Interviewer: The binder covers an exposed strand of GDP-mannose 4,6-dehydratase, a neighbouring helix and an arginine-bearing loop.

The target is: MCNMHREVRFYQASTSELYGQVVETPQTERTPFYPRSPYAVAKLYAYWICVNYREAYGMHICNGIAFNHESPRRGATFVTRKTTLAVARIVKNLQSCLYLGNIDALRDWGHAVDYVEGMWRILQHDTPTDFVLATNVTMSVRTFVEKAFKYVGITIAWRGSGFDEVGYDVADNRVLVRIDEKLYRPTEVNALIGDASKAKRLLQWEPKISIDEIIADMMDHDLQACEKDTLRW

The starting minibinder is: MVIIENLEDDSFQKILENGLAYLVISLEDDGDTLTVTLDPDVTEEDVEEIKEYANVVSYVKGKEGMRITIKKEN

Co-folded model of the target and the binder:
Amino acid sequence: MCNMHREVRFYQASTSELYGQVVETPQTERTPFYPRSPYAVAKLYAYWICVNYREAYGMHICNGIAFNHESPRRGATFVTRKTTLAVARIVKNLQSCLYLGNIDALRDWGHAVDYVEGMWRILQHDTPTDFVLATNVTMSVRTFVEKAFKYVGITIAWRGSGFDEVGYDVADNRVLVRIDEKLYRPTEVNALIGDASKAKRLLQWEPKISIDEIIADMMDHDLQACEKDTLRW
Amino acid sequence: MVIIENLEDDSFQKILENGLAYLVISLEDDGDTLTVTLDPDVTEEDVEEIKEYANVVSYVKGKEGMRITIKKEN
Repeated sequence: MCNMHREVRFYQASTSELYGQVVETPQTERTPFYPRSPYAVAKLYAYWICVNYREAYGMHICNGIAFNHESPRRGATFVTRKTTLAVARIVKNLQSCLYLGNIDALRDWGHAVDYVEGMWRILQHDTPTDFVLATNVTMSVRTFVEKAFKYVGITIAWRGSGFDEVGYDVADNRVLVRIDEKLYRPTEVNALIGDASKAKRLLQWEPKISIDEIIADMMDHDLQACEKDTLRW
Repeated sequence: MVIIENLEDDSFQKILENGLAYLVISLEDDGDTLTVTLDPDVTEEDVEEIKEYANVVSYVKGKEGMRITIKKEN
């Protein structure tokens, strides 16, 4: 036989939600996991199965512990896309208000395009091991909302507290953001900040797309989609 | 749309371009093909869109998700 096949290389999509109730900040490949949701518990099972097969059988299997990565294709239930879609719809008079849960949560958000490159580089790396993929930069949901509205020329200010807190347009006092108690999760993670130093060192990978560019990309897409919907009416 | 720098394997970029990365459950690379397992919420219509950009040779929807097999291109 003249033709040689290389061993199959496997990438498992793991999640920063594994860290859950974080025991250190920033989180690394050595940070213990404390999952706080059934989804994160299922991902924890998958994570350790991959590690076991790599160590026990020498399989080329890698976990990518990916922090949040956003794009216009992000599902509408994720807070970033929920926000950009709501802002676009509010501007087009298709929606009156954005309802959110914990707006003070801190997140490490990157662009999905950078993370595709990270996944590829993990598969090309000759030594199978696990990597964090992250930006090392955090922002609150509150600040993301402010920036998304600012992209369309709306300056949001806040008043009240707790579940009564609202975000309003300073120009005309319209309430555009409200807190919905039903959207508060009992075990919501407060802050996730990743340290991707290993990926930078071993894969020469680092994210290149800023949060402002992410917001522009998602807002442009959602504004265009709302214009098409309006024209159908 | 944000465009990443060209990776050596153009098929990988094509299938995951436009932010499908967050729907990835797993990737298997045997050198000649890339097998992508995507979230169960991925539909056959989504796969038909992917076919416009990548050489999808087969796909199977199962309980574990949408499993798509792509023949790599240069």

How are mutants judged?

Designer: Against the template, the best design so far. All structures and binding changes here are predictions, not measurements. Mutations are always in the binder, and the residues they touch are the target's.

Interviewer: Take Asp29Glu. On the binder's first strand, Asp29 forms a salt bridge with target Arg6 and pairs backbones with Arg9.

Designer: It scores far below the template. Glutamate keeps the pairing and reaches target Leu123 and Gln124, but loses the salt bridge, which may matter in this setting.

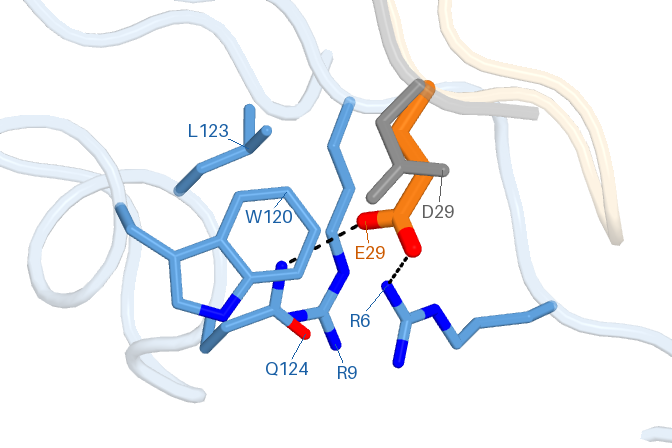
Asp29Glu, old side chain gray and new orange, with target Arg6, Arg9, Leu123 and Gln124 in blue. Only one of the repeated predictions is pictured each time, with dashes for its possible hydrogen bonds; a bond that most other predictions lack is treated as absent in the text.

Interviewer: And Leu20Lys, where a loop leucine rests against target Arg73?

Designer: It is predicted to diminish binding sharply, and the binder cannot be placed reliably. Lysine's positive charge may repel the arginine.

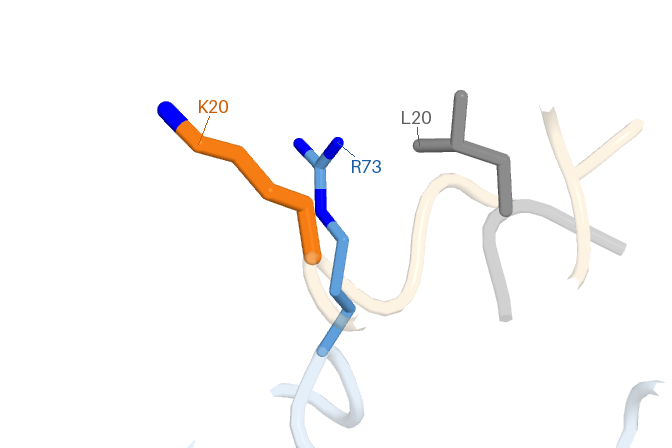
Leu20Lys laid onto the template's pose, beside target Arg73.

Interviewer: What about Ile25His + Leu27Ile? These strand residues pair with target Ala13 and Tyr11 respectively, and the leucine's side chain meets Tyr11 and Leu123.

Designer: The mutant scores about level, so the template stays. Those contacts all survive, probably because pairing uses the backbone and isoleucine resembles leucine.

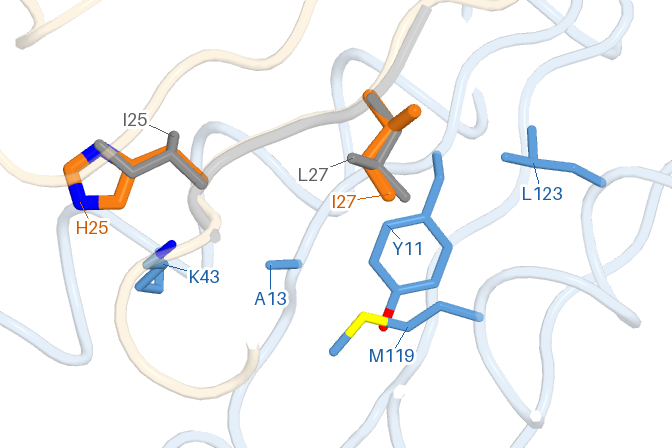
Ile25His + Leu27Ile with target Tyr11, Ala13 and Leu123.

Interviewer: Val2Ala trims a loop residue touching target His111 and Ile209. What happens?

Designer: Predicted binding is essentially unchanged. Alanine makes no lasting contact, suggesting that the valine's contacts contribute little.

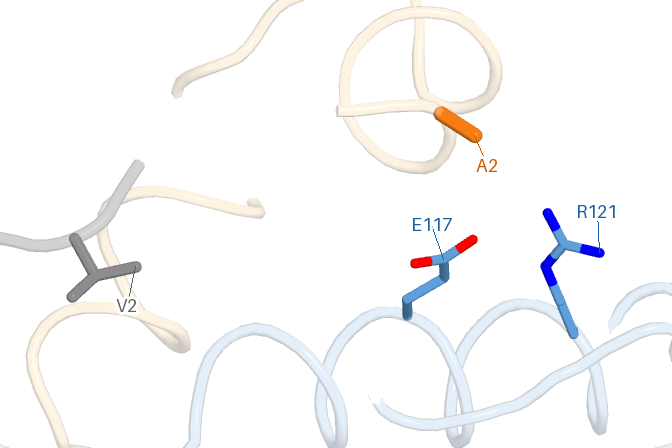
Val2Ala, the old binder laid onto the new pose, with target Glu117 and Arg121.

Interviewer: Val2Pro + Asp29Glu replaces both that valine and the aspartate bridging to target Arg6. How does it fare?

Designer: It scores above the template and takes its place. The binder shifts, Pro2 has no stable partner, and Glu29 again touches target Leu123 and hydrogen-bonds to Gln124. Since Asp29Glu alone does badly, proline makes the difference, perhaps by restricting the chain's end.

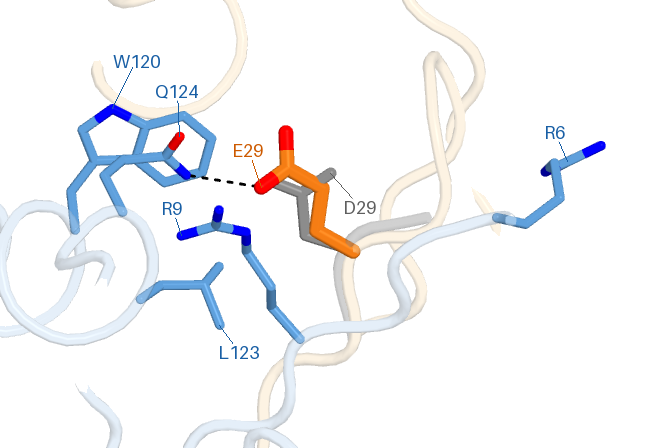
Asp29Glu in the double mutant, with target Arg6, Arg9, Leu123 and Gln124.

Interviewer: What of Ile25Val, at the backbone pairing with target Ala13?

Designer: That scores far below the new template. The pairing holds and a hydrogen bond to target Gln12 appears, but binder Gln13 and Glu17 lose contacts with the target helix. The contacts don't clearly explain so large a drop.

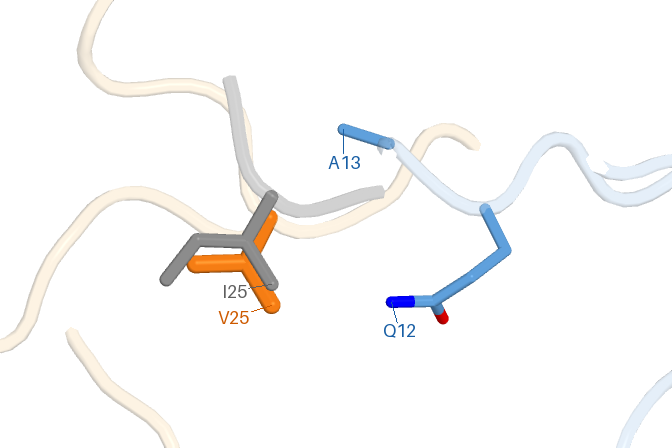
Ile25Val with target Gln12 and Ala13.

Interviewer: Consider Gln13Arg + Asp30Glu. Helical Gln13 touches target Glu117 and Trp120, while strand residue Asp30 meets Val8 and bridges to Arg6.

Designer: It scores about even and isn't kept. Arginine gains a salt bridge to target Glu117 but sits near positive Arg121, and Glu30 loses the Arg6 bridge. These effects may cancel.

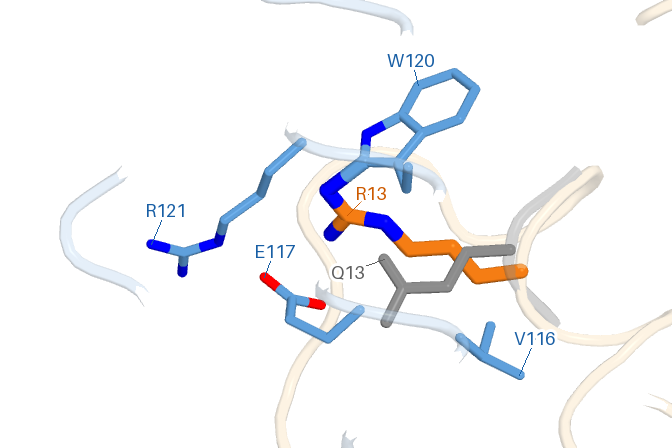
Gln13Arg with target Glu117, Trp120 and Arg121.

Interviewer: And Ala21Met + Glu28Gly? The loop alanine grazes the target helix, and Glu28, on the strand, lies against target Val8 and Phe10.

Designer: Together they are predicted to diminish binding. Methionine reaches target Ala112 and Val113, but glycine keeps little contact and the binder shifts. Glycine may loosen the strand, though neither mutation is isolated.

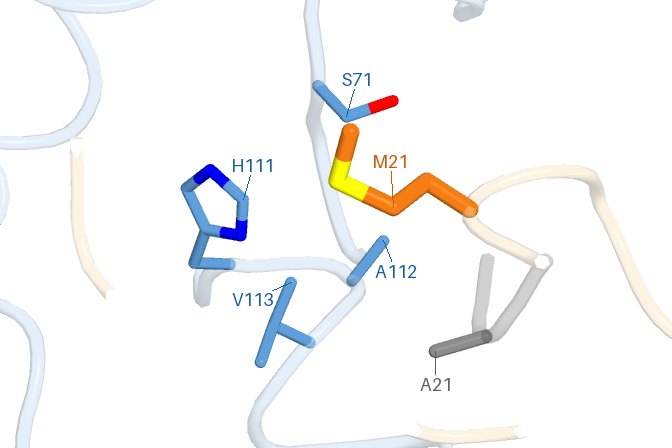
Ala21Met, the old binder laid onto the new pose, with target Ser71, Ala112 and Val113.

Interviewer: Leu16Val shortens a helix residue resting on target Val116. With what result?

Designer: It scores below the template. Valine touches target Val113 and Val116, but the binder moves and its Gln13 loses both partners. Valine's branching near the backbone may suit the helix less well.

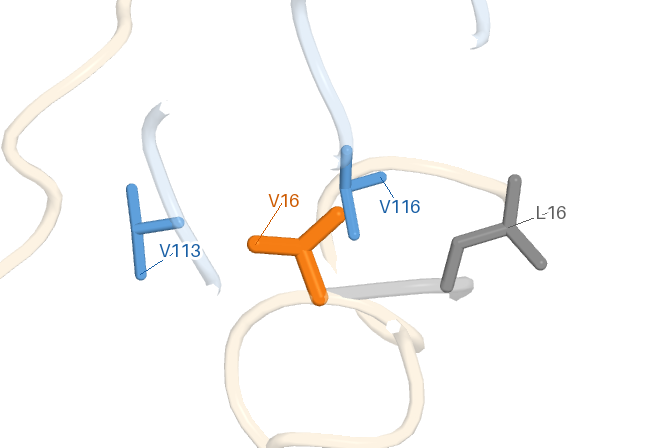
Leu16Val with target Val113 and Val116.

Interviewer: How about Glu28Ser + Leu34Lys? Glu28 covers target Val8 and Phe10, and Leu34, on the second strand, brushes Trp120 and Leu123.

Designer: The pair is predicted to diminish binding greatly. Serine retains only Phe10, and lysine finds no steady partner. Lost packing or a charge near hydrophobic residues could be responsible.

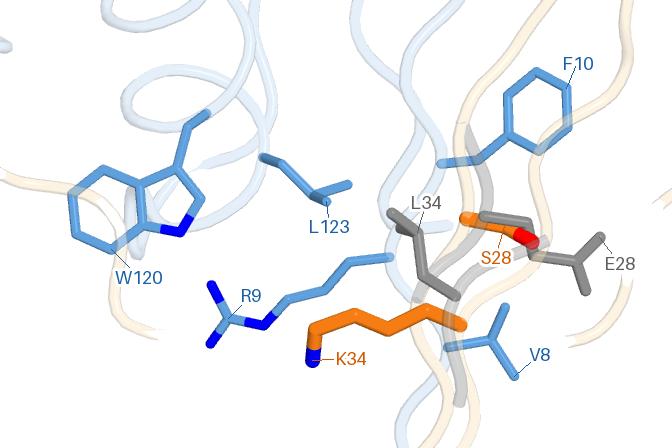
Glu28Ser + Leu34Lys with target Val8, Phe10, Trp120 and Leu123.

Interviewer: And Ile25Ser + Leu27Ile, opposite target Ala13 and Tyr11, with the leucine also touching Leu123?

Designer: This mutant scores far below the template. Pairing persists and Ser25 adds a hydrogen bond to target Gln12, but Ile27 misses Leu123. That loss, or serine's weaker preference for strands, may contribute.

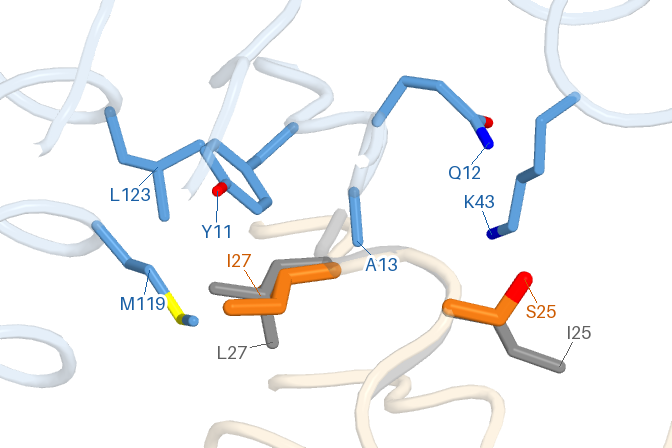
Ile25Ser + Leu27Ile with target Tyr11, Gln12, Ala13 and Leu123.

Interviewer: What does Gln13His + Gly31His do? The glutamine meets target Glu117 and Trp120, and the loop glycine skims Glu7.

Designer: Predicted binding hardly moves, and the template stays. His13 hydrogen-bonds to target Glu117 and touches Val116 and Trp120, while His31 remains peripheral. Binder Leu27 loses target Leu123, possibly offsetting the gains.

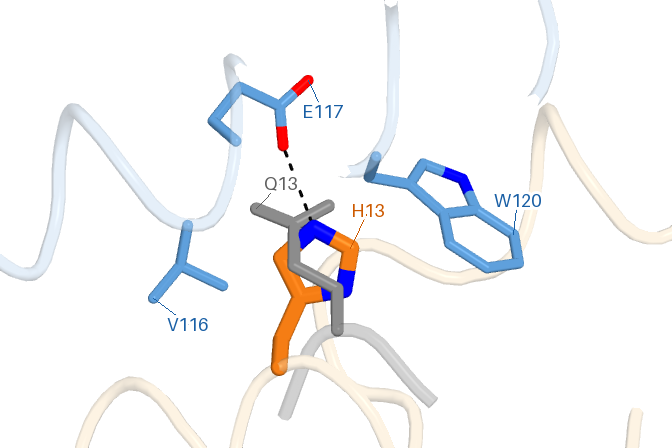
Gln13His with target Val116, Glu117 and Trp120.

Interviewer: Ile25Val + Glu28Phe changes the strand where it meets target Ala13, Val8 and Phe10. How does it compare?

Designer: It scores roughly level and isn't adopted. Both positions keep their partners. Since Ile25Val alone scores far lower, phenylalanine appears to compensate, perhaps by laying its ring on those hydrophobic side chains.

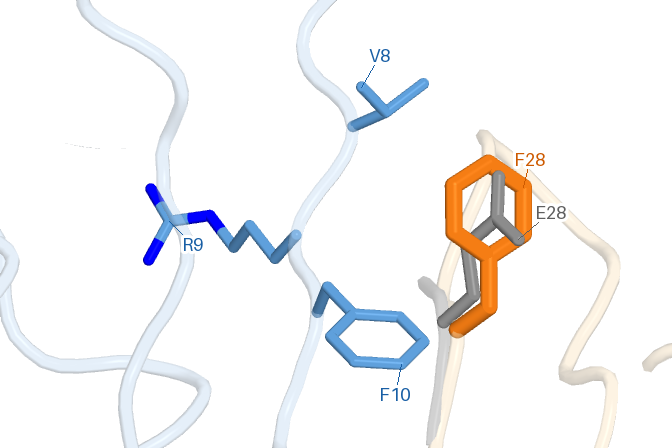
Glu28Phe with target Val8, Arg9 and Phe10.

Interviewer: What about Glu8Pro, at a loop position with no stable target contact?

Designer: It is predicted to boost binding, and this mutant becomes the template. Proline has no steady partner either, so contacts don't explain the gain. It may stiffen the loop in a useful shape.

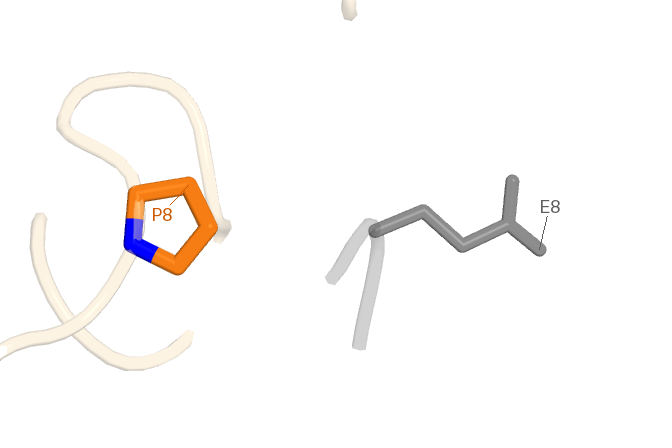
Glu8Pro, the old binder laid onto the new pose, with no target residue close enough to draw.

Interviewer: And Ile25Tyr + Asp30Ser? Ile25 pairs with target Ala13, and Asp30 leans on Val8.

Designer: That scores below the template. Tyrosine keeps the pairing, while serine scarcely reaches target Glu7 and Val8. Either the ring's bulk or the reduced packing might account for it.

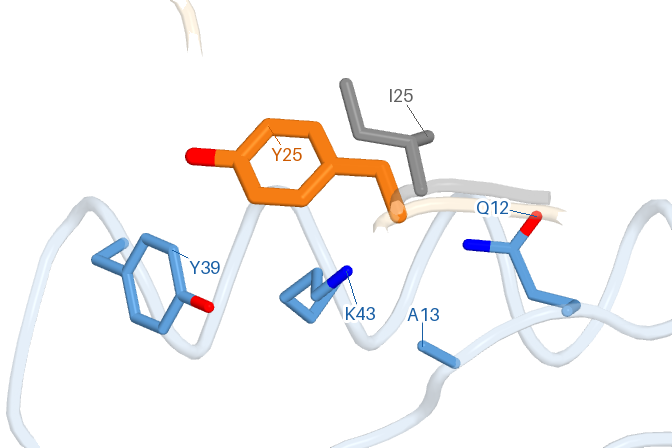
Ile25Tyr with target Gln12, Ala13, Tyr39 and Lys43.

Interviewer: How does Glu28Met fare, over target Val8 and Phe10?

Designer: It scores far below the template, with no dependable bound arrangement. Given phenylalanine's showing, hydrophobicity alone seems insufficient here, and shape may matter.

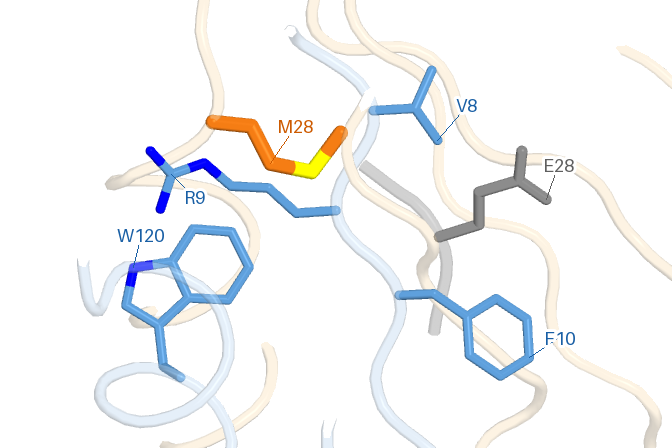
Glu28Met laid onto the template's pose, with target Val8, Arg9, Phe10 and Trp120.

Interviewer: Glu17Ile + Glu28Met changes that same strand contact and a helix residue grazing target Val113 and Val116. What follows?

Designer: It is predicted to diminish binding steeply, and placement is again uncertain. Methionine is the likely cause, since it does this alone.

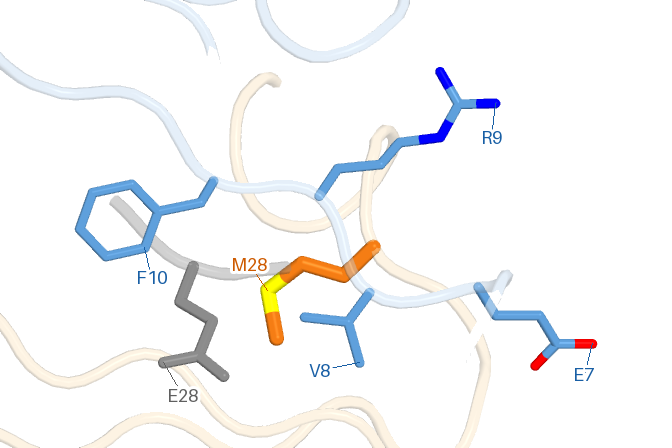
Glu28Met in the double mutant, laid onto the template's pose, with target Glu7, Val8 and Phe10.

Interviewer: And Glu17Asp + Glu29Lys? Glu17 skims those two valines, while Glu29 contacts target Arg9, Leu123 and Gln124.

Designer: The mutant scores below the template. Asp17 has no regular contact. Lys29 still pairs with target Arg9 but trades Leu123 and the Gln124 hydrogen bond for Trp120. That trade may be costly, though either mutation could matter.

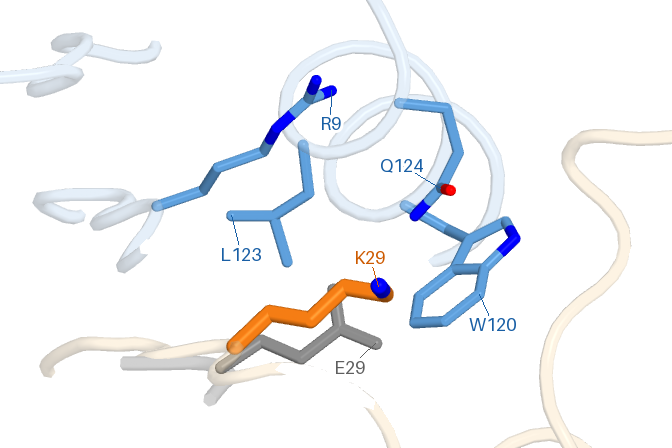
Glu29Lys with target Arg9, Trp120, Leu123 and Gln124.

Interviewer: Which design comes out best?

Designer: Val2Pro + Glu8Pro + Asp29Glu, which scores far above the start and has a confidently predicted interface.

Its sequence is: MPIIENLPDDSFQKILENGLAYLVISLEEDGDTLTVTLDPDVTEEDVEEIKEYANVVSYVKGKEGMRITIKKEN

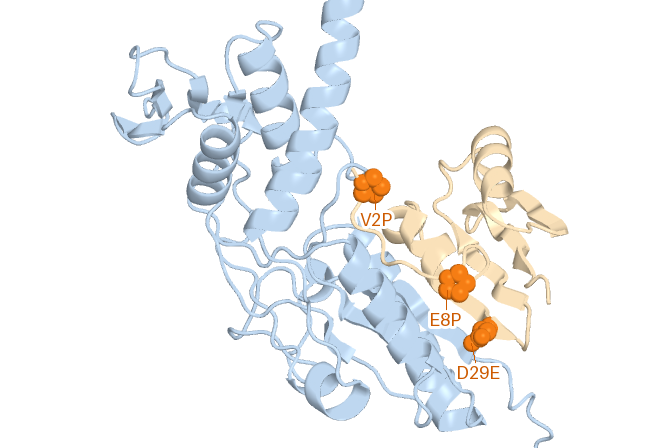
The final complex, target pale blue and binder pale orange, with side chains that differ from the start as orange spheres.

Interviewer: So what does this target want from a binder?

Designer: The predictions favor a strand whose positions 25, 27 and 29 pair with the backbone of target Ala13, Tyr11 and Arg9. They favor keeping isoleucine at 25, a hydrophobic side chain at 27 that reaches target Leu123, and glutamate, or possibly phenylalanine, at 28 over Val8 and Phe10. Glutamate at 29 hydrogen-bonds to target Gln124, but is favored only alongside binder Pro2.

Beyond the strand, the binder's hydrophobic Phe12 and Leu16 cover target Trp120 and Val116, and its Asn18 and Tyr22 meet the loop around target Arg73. Prolines at binder positions 2 and 8 are favored without steady contacts of their own.

The predictions argue against lysine at 20, valine at 16, methionine at 28 and valine alone at 25. Less certainly, because the evidence comes from paired mutations, they also disfavor very small side chains along the pairing strand.